The starting design was an 84-residue helical minibinder, modelled against a DUF4180 domain-containing protein from Alphaproteobacteria. All structures and binding effects described here were predicted, not measured.

Target sequence: MTHLETLHDTPVLVFEAEGPKLDEHSVNDVLSEAWSADATWLAIPLERLAPGFLDLKTRMAGEVIQKFTNYRVGVAFVGDVTPWTGASTSLRDFVRESNRGRAVWFVLDRAEFEARLADTCASAT

Starting binder sequence: SYSLNESEKKLFNKIKEIAKEYFGEASDEEIKKAVKYVFKEMSKYSLEELVKRLEELEEELKSEIGEPVYNAVKKFLNKLLANQ

In silico complex, binder last:
């Protein structure tokens, strides 16, 4: 289940916790849904990530994120990633570097996502 | 003729809408070919590369999918290219 919201003048496709898991095989389904909704950002809760997504050795996150980047869709992964970043230095570094950019964010909750989106929109003006 | 999966149906409807609104009516078969082409190329190319390939292959693609559908695909991809 998804629904469209406009946040800070940005159309965001918001994913509910229940639904198909995101992996390298379902990423085109997510892109098509974004195109159908005219969304330029995705807000995806951690519950929608396939097992192994946050394990960088599987390459799932890398492939999925590359596809979103290649097709100009921003993505925010919403939820507490400390169980994974506490166990993996490489994931912690990846999350930190992603969060320094403008298109791939790992945020604790909806409020943090909205704050980042507002800052990005303000900077673009 | 072949069936479309759910992702392809969504793009089909988007392209049909754009073609009808801006460029003219097109057959479902032409739109299906275009949709299959886009998803096939997406497996190999970024958005920028795909747009360049559309431009390089303009006459060949127009002959296969028709001018209204070609223009609709190009408009759709350029709209995506403008996103940040």
């Amino acid at each position: 289940m998804t629904h469209l919201e406009t946040l800070h003048d940005t159309p965001v496709l918001v994913f509910e916790a229940e639904g198909p898991k995101l992996d390298e095989h379902s990423v085109n389904d997510v892109l098509s849904e974004a195109w159908s909704a005219d969304a330029t950002w995705l807000a995806i809760p951690l519950e929608r990530l396939a097992p192994g997504f946050l394990d960088l050795k599987t390459r799932m996150a890398g492939e999925v994120i590359q596809k979103f980047t290649n097709y100009r869709v921003g993505v925010a992964f919403v939820g507490d990633v400390t169980p994974w970043t506490g166990a993996s230095t490489s994931l912690r570094d990846f999350v930190r570097e992603s969060n320094r950019g403008r298109a791939v964010w790992f945020v604790l909750d909806r409020a943090e996502f909205e704050a980042r989106l507002a800052d990005t929109c303000a900077s673009a003006t | 003729s072949y069936s479309l999966n759910e992702s392809e149906k969504k793009l089909f409807n988007k392209i049909k809408e754009i073609a009808k609104e801006y460029f003219g009516e097109a057959s479902d078969e032409e739109i299906k070919k275009a949709v299959k082409y886009v998803f096939k190329e997406m497996s190999k190319y970024s958005l920028e590369e795909l747009v360049k390939r559309l431009e390089e292959l303009e006459e060949e693609l127009k002959s296969e999918i028709g001018e209204p559908v070609y223009n609709a695909v190009k408009k759709f991809l350029n709209k995506l290219l403008a996103n940040q």

The binder lay across a largely helical patch, with its Leu11, Met42, Phe76 and Leu80 gathered around the indole ring of target Trp35. Binder Ser7 hydrogen-bonded to target Asp29, and binder Phe39 rested against target Asn28. The binder stretch from Tyr45 to Glu48, a loop leading into helix 3, met target Asn70, Tyr71 and Arg72. Salt bridges joined binder Lys14 and Lys79 to target Asp38, and binder Glu48 to target Arg72.

## Round 1

K14I + F76L was expected to reduce affinity sharply relative to the starting design. In binder helix 1, Ile14 lay against target Trp35 and Ser36 but could not replace the lysine's salt bridge to target Asp38. In helix 4, Leu76 lost the contact that phenylalanine had made with target Trp35. Either the missing charge pair or the missing aromatic packing could have been responsible.

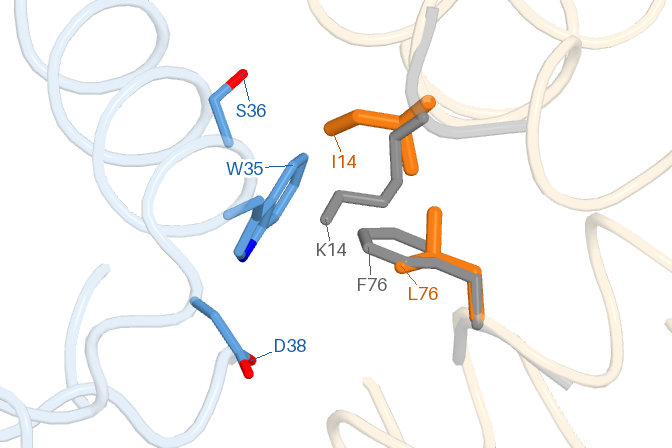
K14I + F76L beside target Trp35, Ser36 and Asp38, with old side chains in gray, new ones in orange and target residues in blue. Each close-up shows one of several predicted models, with close polar atoms joined by dashes; the description keeps to bonds found in a majority of the models.

## Round 2

With S7N + F39T + Y45F, the design was far less likely to bind than the start, by the model. The original binder residues had contacted target Asp29, Asn28 and Tyr71, respectively. The variant could not be placed reliably, so its contacts offered no explanation, and the starting design was kept.

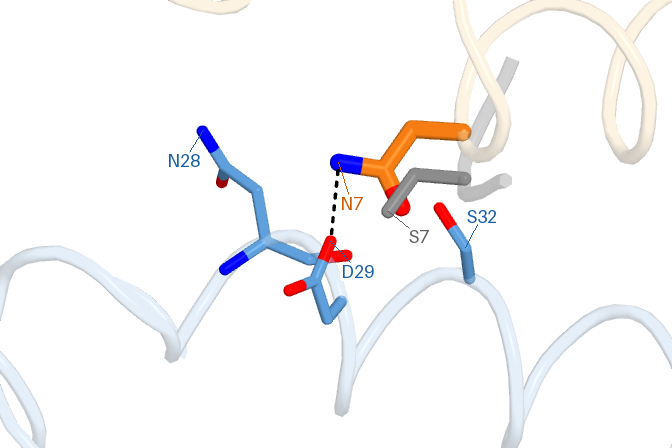
S7N near target Asn28, Asp29 and Ser32.

## Round 3

F39Y + S43D + S46D was expected to enhance affinity over the start. In binder helix 2, Tyr39 kept the contact with target Asn28 and added packing and hydrogen bonds to target Asp29 and Ser32. Binder Asp43 hydrogen-bonded to target Asn28, where serine had made no lasting contact, while Asp46 in the loop stayed against target Asn70.

Elsewhere, binder Asn5 gained a hydrogen bond to target Asp29, and binder Ser7 switched its bond to target Glu33. Binder Lys10 and Leu11 lost their packing against target Ser32 and Trp35, respectively. The added hydroxyl and carboxylate on helix 2 plausibly suited this polar patch, though no substitution was tested alone. All three were carried forward.

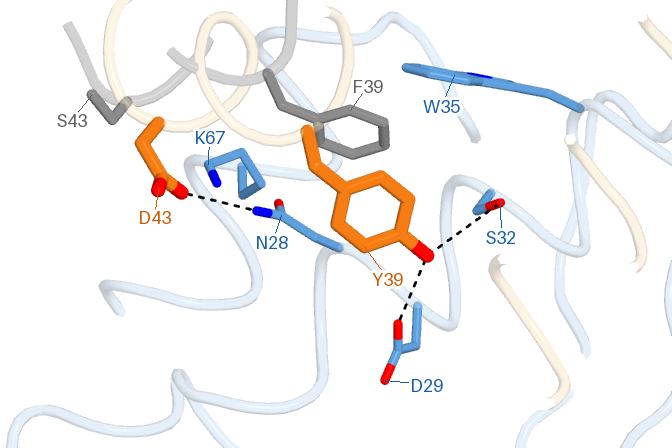
F39Y + S43D with target Asn28, Asp29, Ser32, Trp35 and Lys67.

## Round 4

By the model, S7A + V38I made the round 3 design more likely to bind. In binder helix 1, Ala7 gave up serine's contacts with target Glu33 but kept the packing against target Asp29 and the backbone hydrogen bond to target Ser32. Binder Ile38, in helix 2, only grazed target Trp35, as valine had. Binder Asn83 gained contact with target Thr40, and binder Lys10 lost packing against target Glu33.

These contacts did not readily explain the gain, although alanine's preference for helices may have helped. Both substitutions were kept.

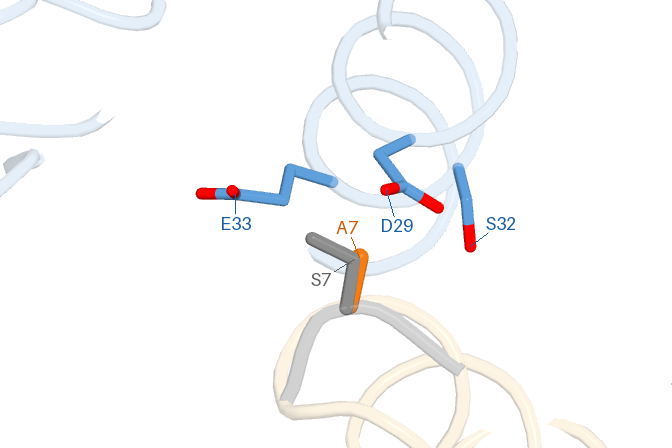
S7A beside target Asp29, Ser32 and Glu33.

## Round 5

Adding E8Q + L80A was expected to enhance affinity greatly. Gln8, in binder helix 1, remained at the fringe of target Ser32. In helix 4, Ala80 only brushed target Trp35 and Arg72, whereas leucine had leaned on the tryptophan. New packing appeared between binder Ile38 and target Trp35, binder Lys10 and target Glu33, and binder Glu48 and target Arg72, while binder Asp43 lost a salt bridge to target Lys67.

A smaller residue at position 80 may have let its neighbours settle closer, but removing a negative charge near an acidic target helix could also have mattered. With both substitutions, this became the best design so far.

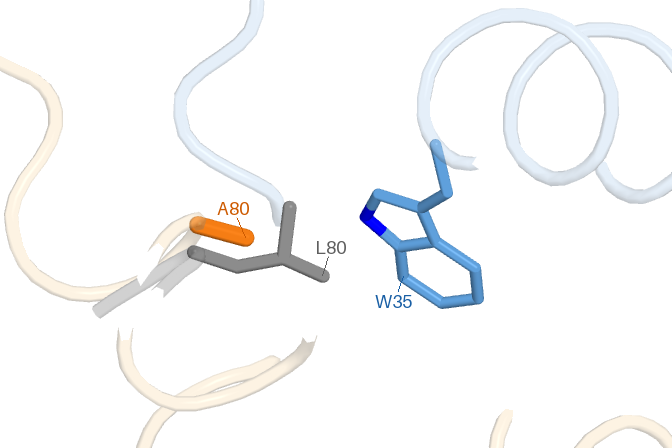
L80A next to target Trp35.

## Round 6

K10P + L47M + Q84Y left the binder far less likely to bind than the round 5 design, by the model. Binder Pro10 lost lysine's salt bridge to target Glu33 and its backbone hydrogen bond to target Ser36. Proline lacks an amide hydrogen and may have distorted helix 1. In helix 3, Met47 traded contact with target Arg72 for target Trp35, while the binder's terminal Tyr84 settled against that arginine. Binder Tyr39 also lost its hydrogen bond to target Ser32.

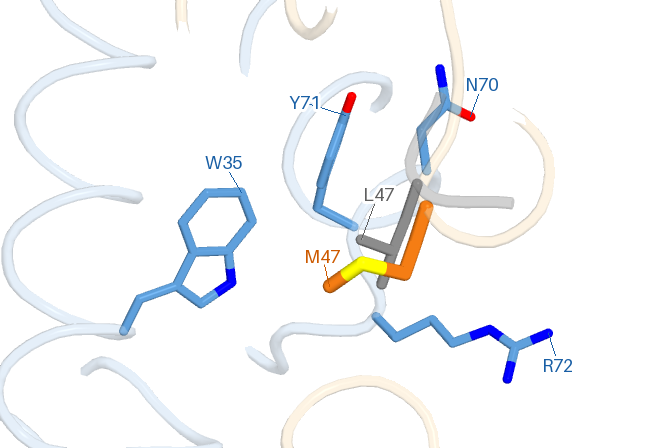
L47M among target Trp35, Asn70, Tyr71 and Arg72.

## Round 7

F76Y + L81V + N83H was expected to reduce affinity substantially. In binder helix 4, Tyr76 stayed against target Trp35 and added hydrogen bonds to the backbone of target Trp35 and Ser36. Binder Val81 and His83 preserved the contacts with target Arg72 and Thr40, respectively. However, binder Ile38 came away from the tryptophan, so accommodating the new hydroxyl may have disturbed the packing nearby.

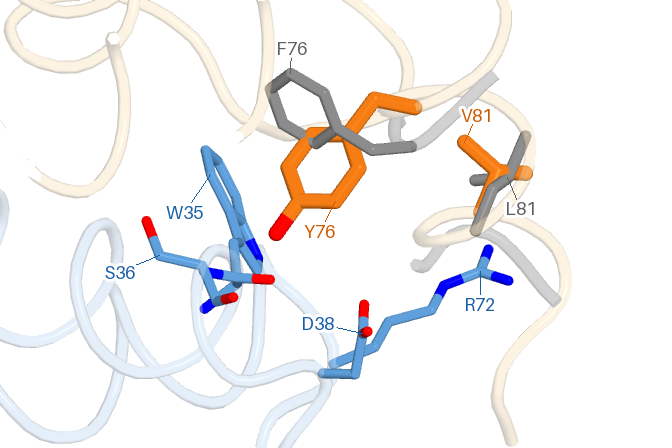
F76Y + L81V with target Trp35, Ser36, Asp38 and Arg72.

## Round 8

The model rated N5L + A7S + Y45R much less likely to bind than the best design so far. No dependable pose emerged, leaving the cause uncertain. Leucine could not reproduce a side-chain hydrogen bond from binder Asn5 to target Asp29, and arginine at binder position 45 brought positive charge to a loop that had faced the region around target Lys67 and Arg72.

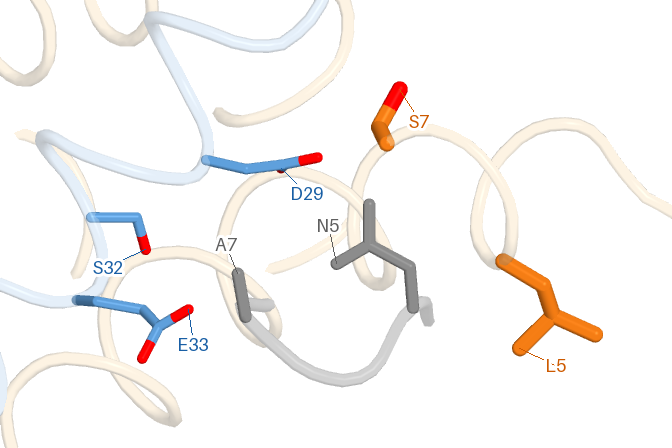
N5L + A7S laid onto the earlier design's pose, near target Asp29, Ser32 and Glu33.

## Round 9

F76G + A80F, both in binder helix 4, was expected to reduce affinity severely. The pair removed a ring that had rested on target Trp35 and put one where alanine had only skimmed it. The binding pose was unresolved, but a cavity at position 76, a helix loosened by glycine and crowding at position 80 were all plausible costs.

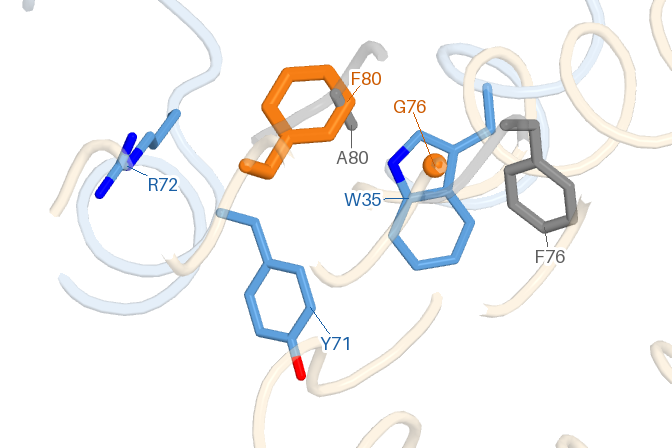
F76G + A80F laid onto the earlier design's pose, with target Trp35, Tyr71 and Arg72.

## Round 10

N5A + A7R + L11Y made binding far less likely, by the model. The replaced residues had held the start of binder helix 1 and the preceding loop against target Asp29, Ser32 and Ser36. Arginine and tyrosine may have been too bulky for this close approach, and alanine lacked asparagine's hydrogen-bonding amide, but there was no trustworthy pose to confirm either idea.

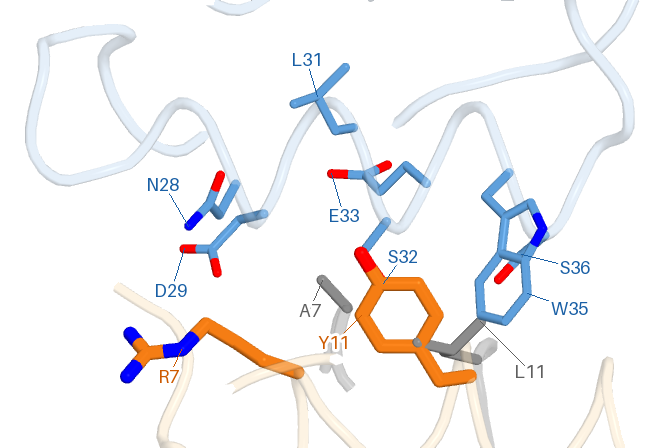
A7R + L11Y with target residues including Asp29, Ser32, Trp35 and Ser36.

## Round 11

A large reduction in affinity was expected from E41R + Y45T + D46N. At the end of binder helix 2 and in the following loop, Glu41 had grazed target Tyr71, Tyr45 had made a backbone hydrogen bond to it, and Asp46 had lain against target Asn70. None of the replacements held a stable contact. The binder shifted and also lost packing against target Glu33, Trp35 and Arg72, suggesting that this segment helped position the whole interface.

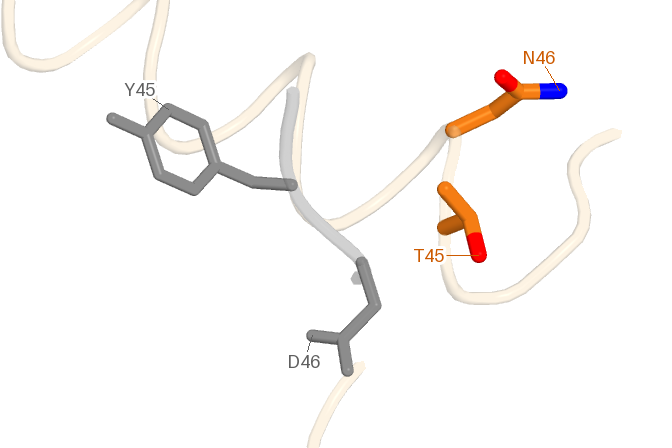
Y45T + D46N, with the old binder laid onto the new pose and no target residue close enough to draw.

## Round 12

With N5Y + F76M, the binder was much less likely to bind, by the model. The substitutions replaced the small amide bonded to target Asp29 with a bulky ring, and the ring against target Trp35 with a flexible chain. Either could have hurt, and the predicted complex was too uncertain to distinguish them.

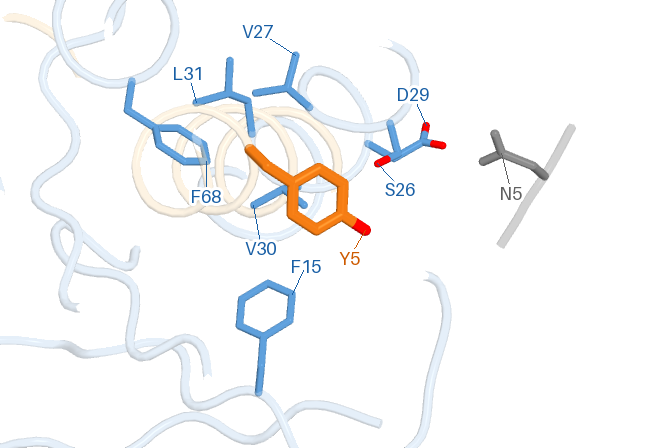
N5Y laid onto the earlier design's pose, with target residues including Ser26, Val27 and Asp29.

## Round 13

Y39F + M42L, in binder helix 2, was expected to reduce affinity greatly. Binder Tyr39 had hydrogen-bonded to target Asp29 and Ser32, and binder Met42 had reached among target Asn28, Leu31, Trp35 and Tyr71. The variant found no convincing pose. Losing the tyrosine hydroxyl was a plausible cause, perhaps compounded by the shorter, branched leucine.

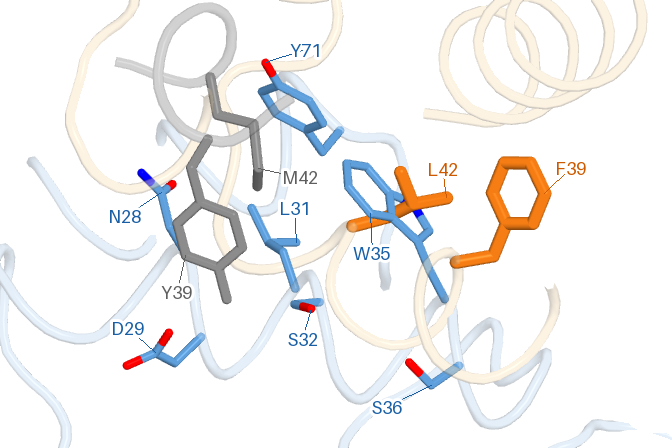
Y39F + M42L laid onto the earlier design's pose, with target residues including Asp29, Leu31, Ser32 and Trp35.

## Round 14

By the model, I38Y + Y45M + L81Y was far less likely to bind than the best design so far. Binder Tyr38 still met target Trp35, and binder Met45 and Tyr81 kept the backbone hydrogen bonds to target Tyr71 and Arg72, with the new Tyr81 also lying against the arginine. Yet the pose moved: binder Met42 left the tryptophan, and binder Ala7 and Lys10 lost backbone hydrogen bonds to target Ser32 and Ser36. The larger rings may have kept their local contacts by displacing the rest of the binder.

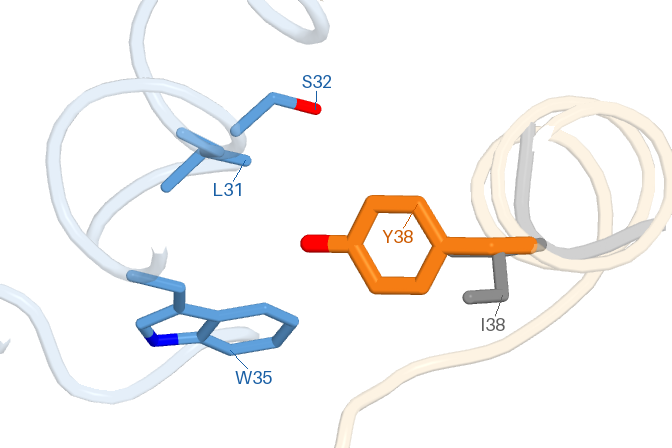
I38Y beside target Leu31, Ser32 and Trp35.

## Round 15

A7G + E48K was expected to reduce affinity. Binder Gly7 made only glancing contact with target Asp29 and Ser32, and binder Lys10 and Leu11 lost their backbone hydrogen bonds to target Ser36, consistent with a looser helix 1. In helix 3, Lys48 lost glutamate's packing and salt bridge with target Arg72, placing like charges near each other instead.

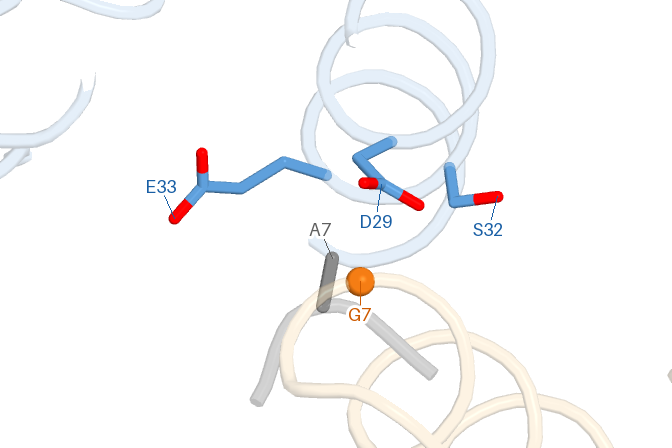
A7G near target Asp29, Ser32 and Glu33.

## Round 16

M42L + D46S made the design less likely to bind, by the model. Binder Leu42 kept most of methionine's contacts but no longer reached target Leu31, while binder Ser46 stayed against target Asn70. Binder Leu50 lost contact with target Tyr71, although binder Asp43 regained its salt bridge to target Lys67.

Methionine's longer reach probably fitted this site better. The setback was milder than in round 13, which shared M42L, hinting that Y39F had carried a cost of its own.

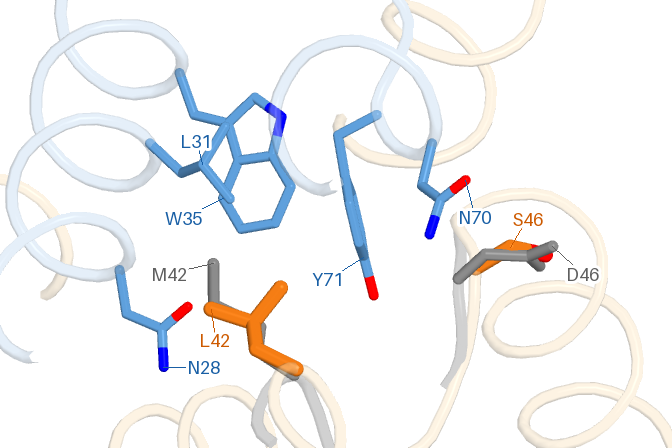
M42L + D46S with target Asn28, Leu31, Trp35, Asn70 and Tyr71.

## Round 17

D46H + L81E was expected to leave affinity about unchanged. In the binder loop, His46 stayed against target Asn70 and added a hydrogen bond to it, while binder Leu47 lost its backbone bond to the same residue, possibly an even exchange. In helix 4, Glu81 kept the backbone hydrogen bond to target Arg72. Neither substitution was adopted.

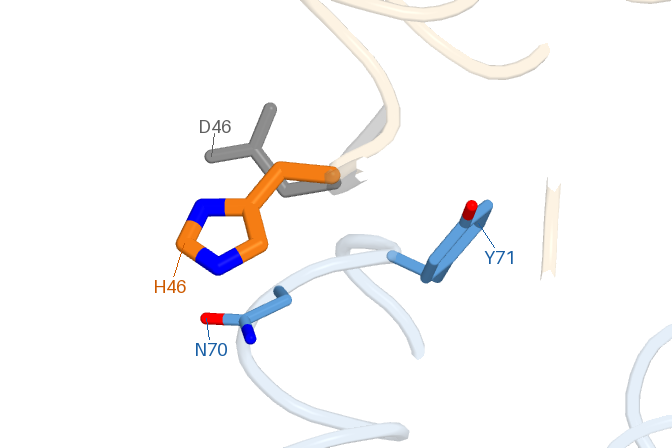
D46H beside target Asn70 and Tyr71.

## Round 18

E41Y + L47W was expected to reduce affinity steeply. Binder Tyr41 hardly reached target Tyr71, like the glutamate before it. Binder Trp47 still lay against target Tyr71 and Arg72 but lost the backbone-to-backbone hydrogen bond with target Asn70. Binder Lys10 lost its bond to target Ser36, and binder Ile38 and Glu48 lost packing against target Trp35 and Arg72. The bulky indole may have wedged the surfaces apart.

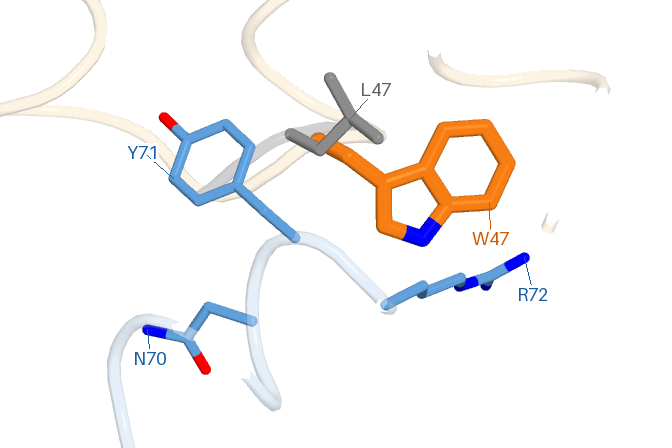
L47W beside target Asn70, Tyr71 and Arg72.

## The final design and what the target favors

The best design overall came from round 5 and carried S7A + E8Q + V38I + F39Y + S43D + S46D + L80A. By the model, it was far more likely to bind than the start, and its interface was predicted with confidence.

Final binder sequence: SYSLNEAQKKLFNKIKEIAKEYFGEASDEEIKKAVKYIYKEMDKYDLEELVKRLEELEEELKSEIGEPVYNAVKKFLNKALANQ

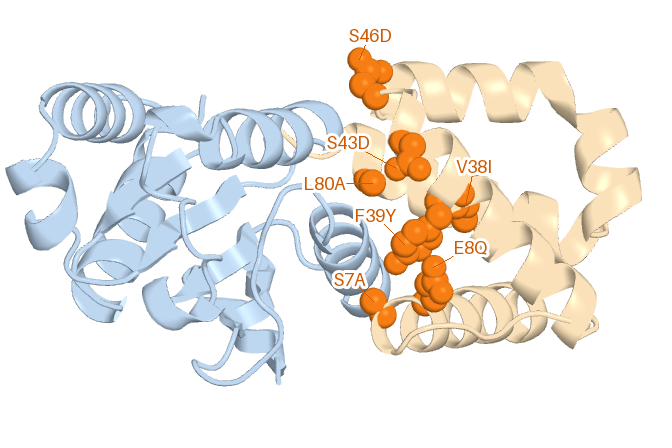
The whole final complex, with the target in pale blue, the binder in pale orange and side chains that differ from the start as orange spheres.

The predictions favored a close hydrophobic fit around target Trp35, supplied by binder Ile38, flexible Met42, aromatic Phe76 and Leu77, with a small alanine at position 80. The polar patch of target Asn28, Asp29 and Ser32 was best matched by hydrogen-bonding side chains at binder Asn5, Tyr39 and Asp43, alongside a compact Ala7. Along target Asn70 to Arg72, the favored design used backbone hydrogen bonds from binder Tyr45, Leu47 and Leu81, with packing from binder Leu47 and Leu50. Complementary charges completed the interface: binder Lys10 with target Glu33, binder Lys14 and Lys79 with target Asp38, and binder Glu48 with target Arg72.

The predictions disfavored variants that put proline or glycine in the contacting helices, broke those charge pairs, replaced binder Asn5, Tyr39, Met42, Tyr45 or Phe76, or brought much larger side chains to binder positions 7, 38, 47 or 80. Because substitutions were always tested in combination, these preferences at individual positions remained inferences.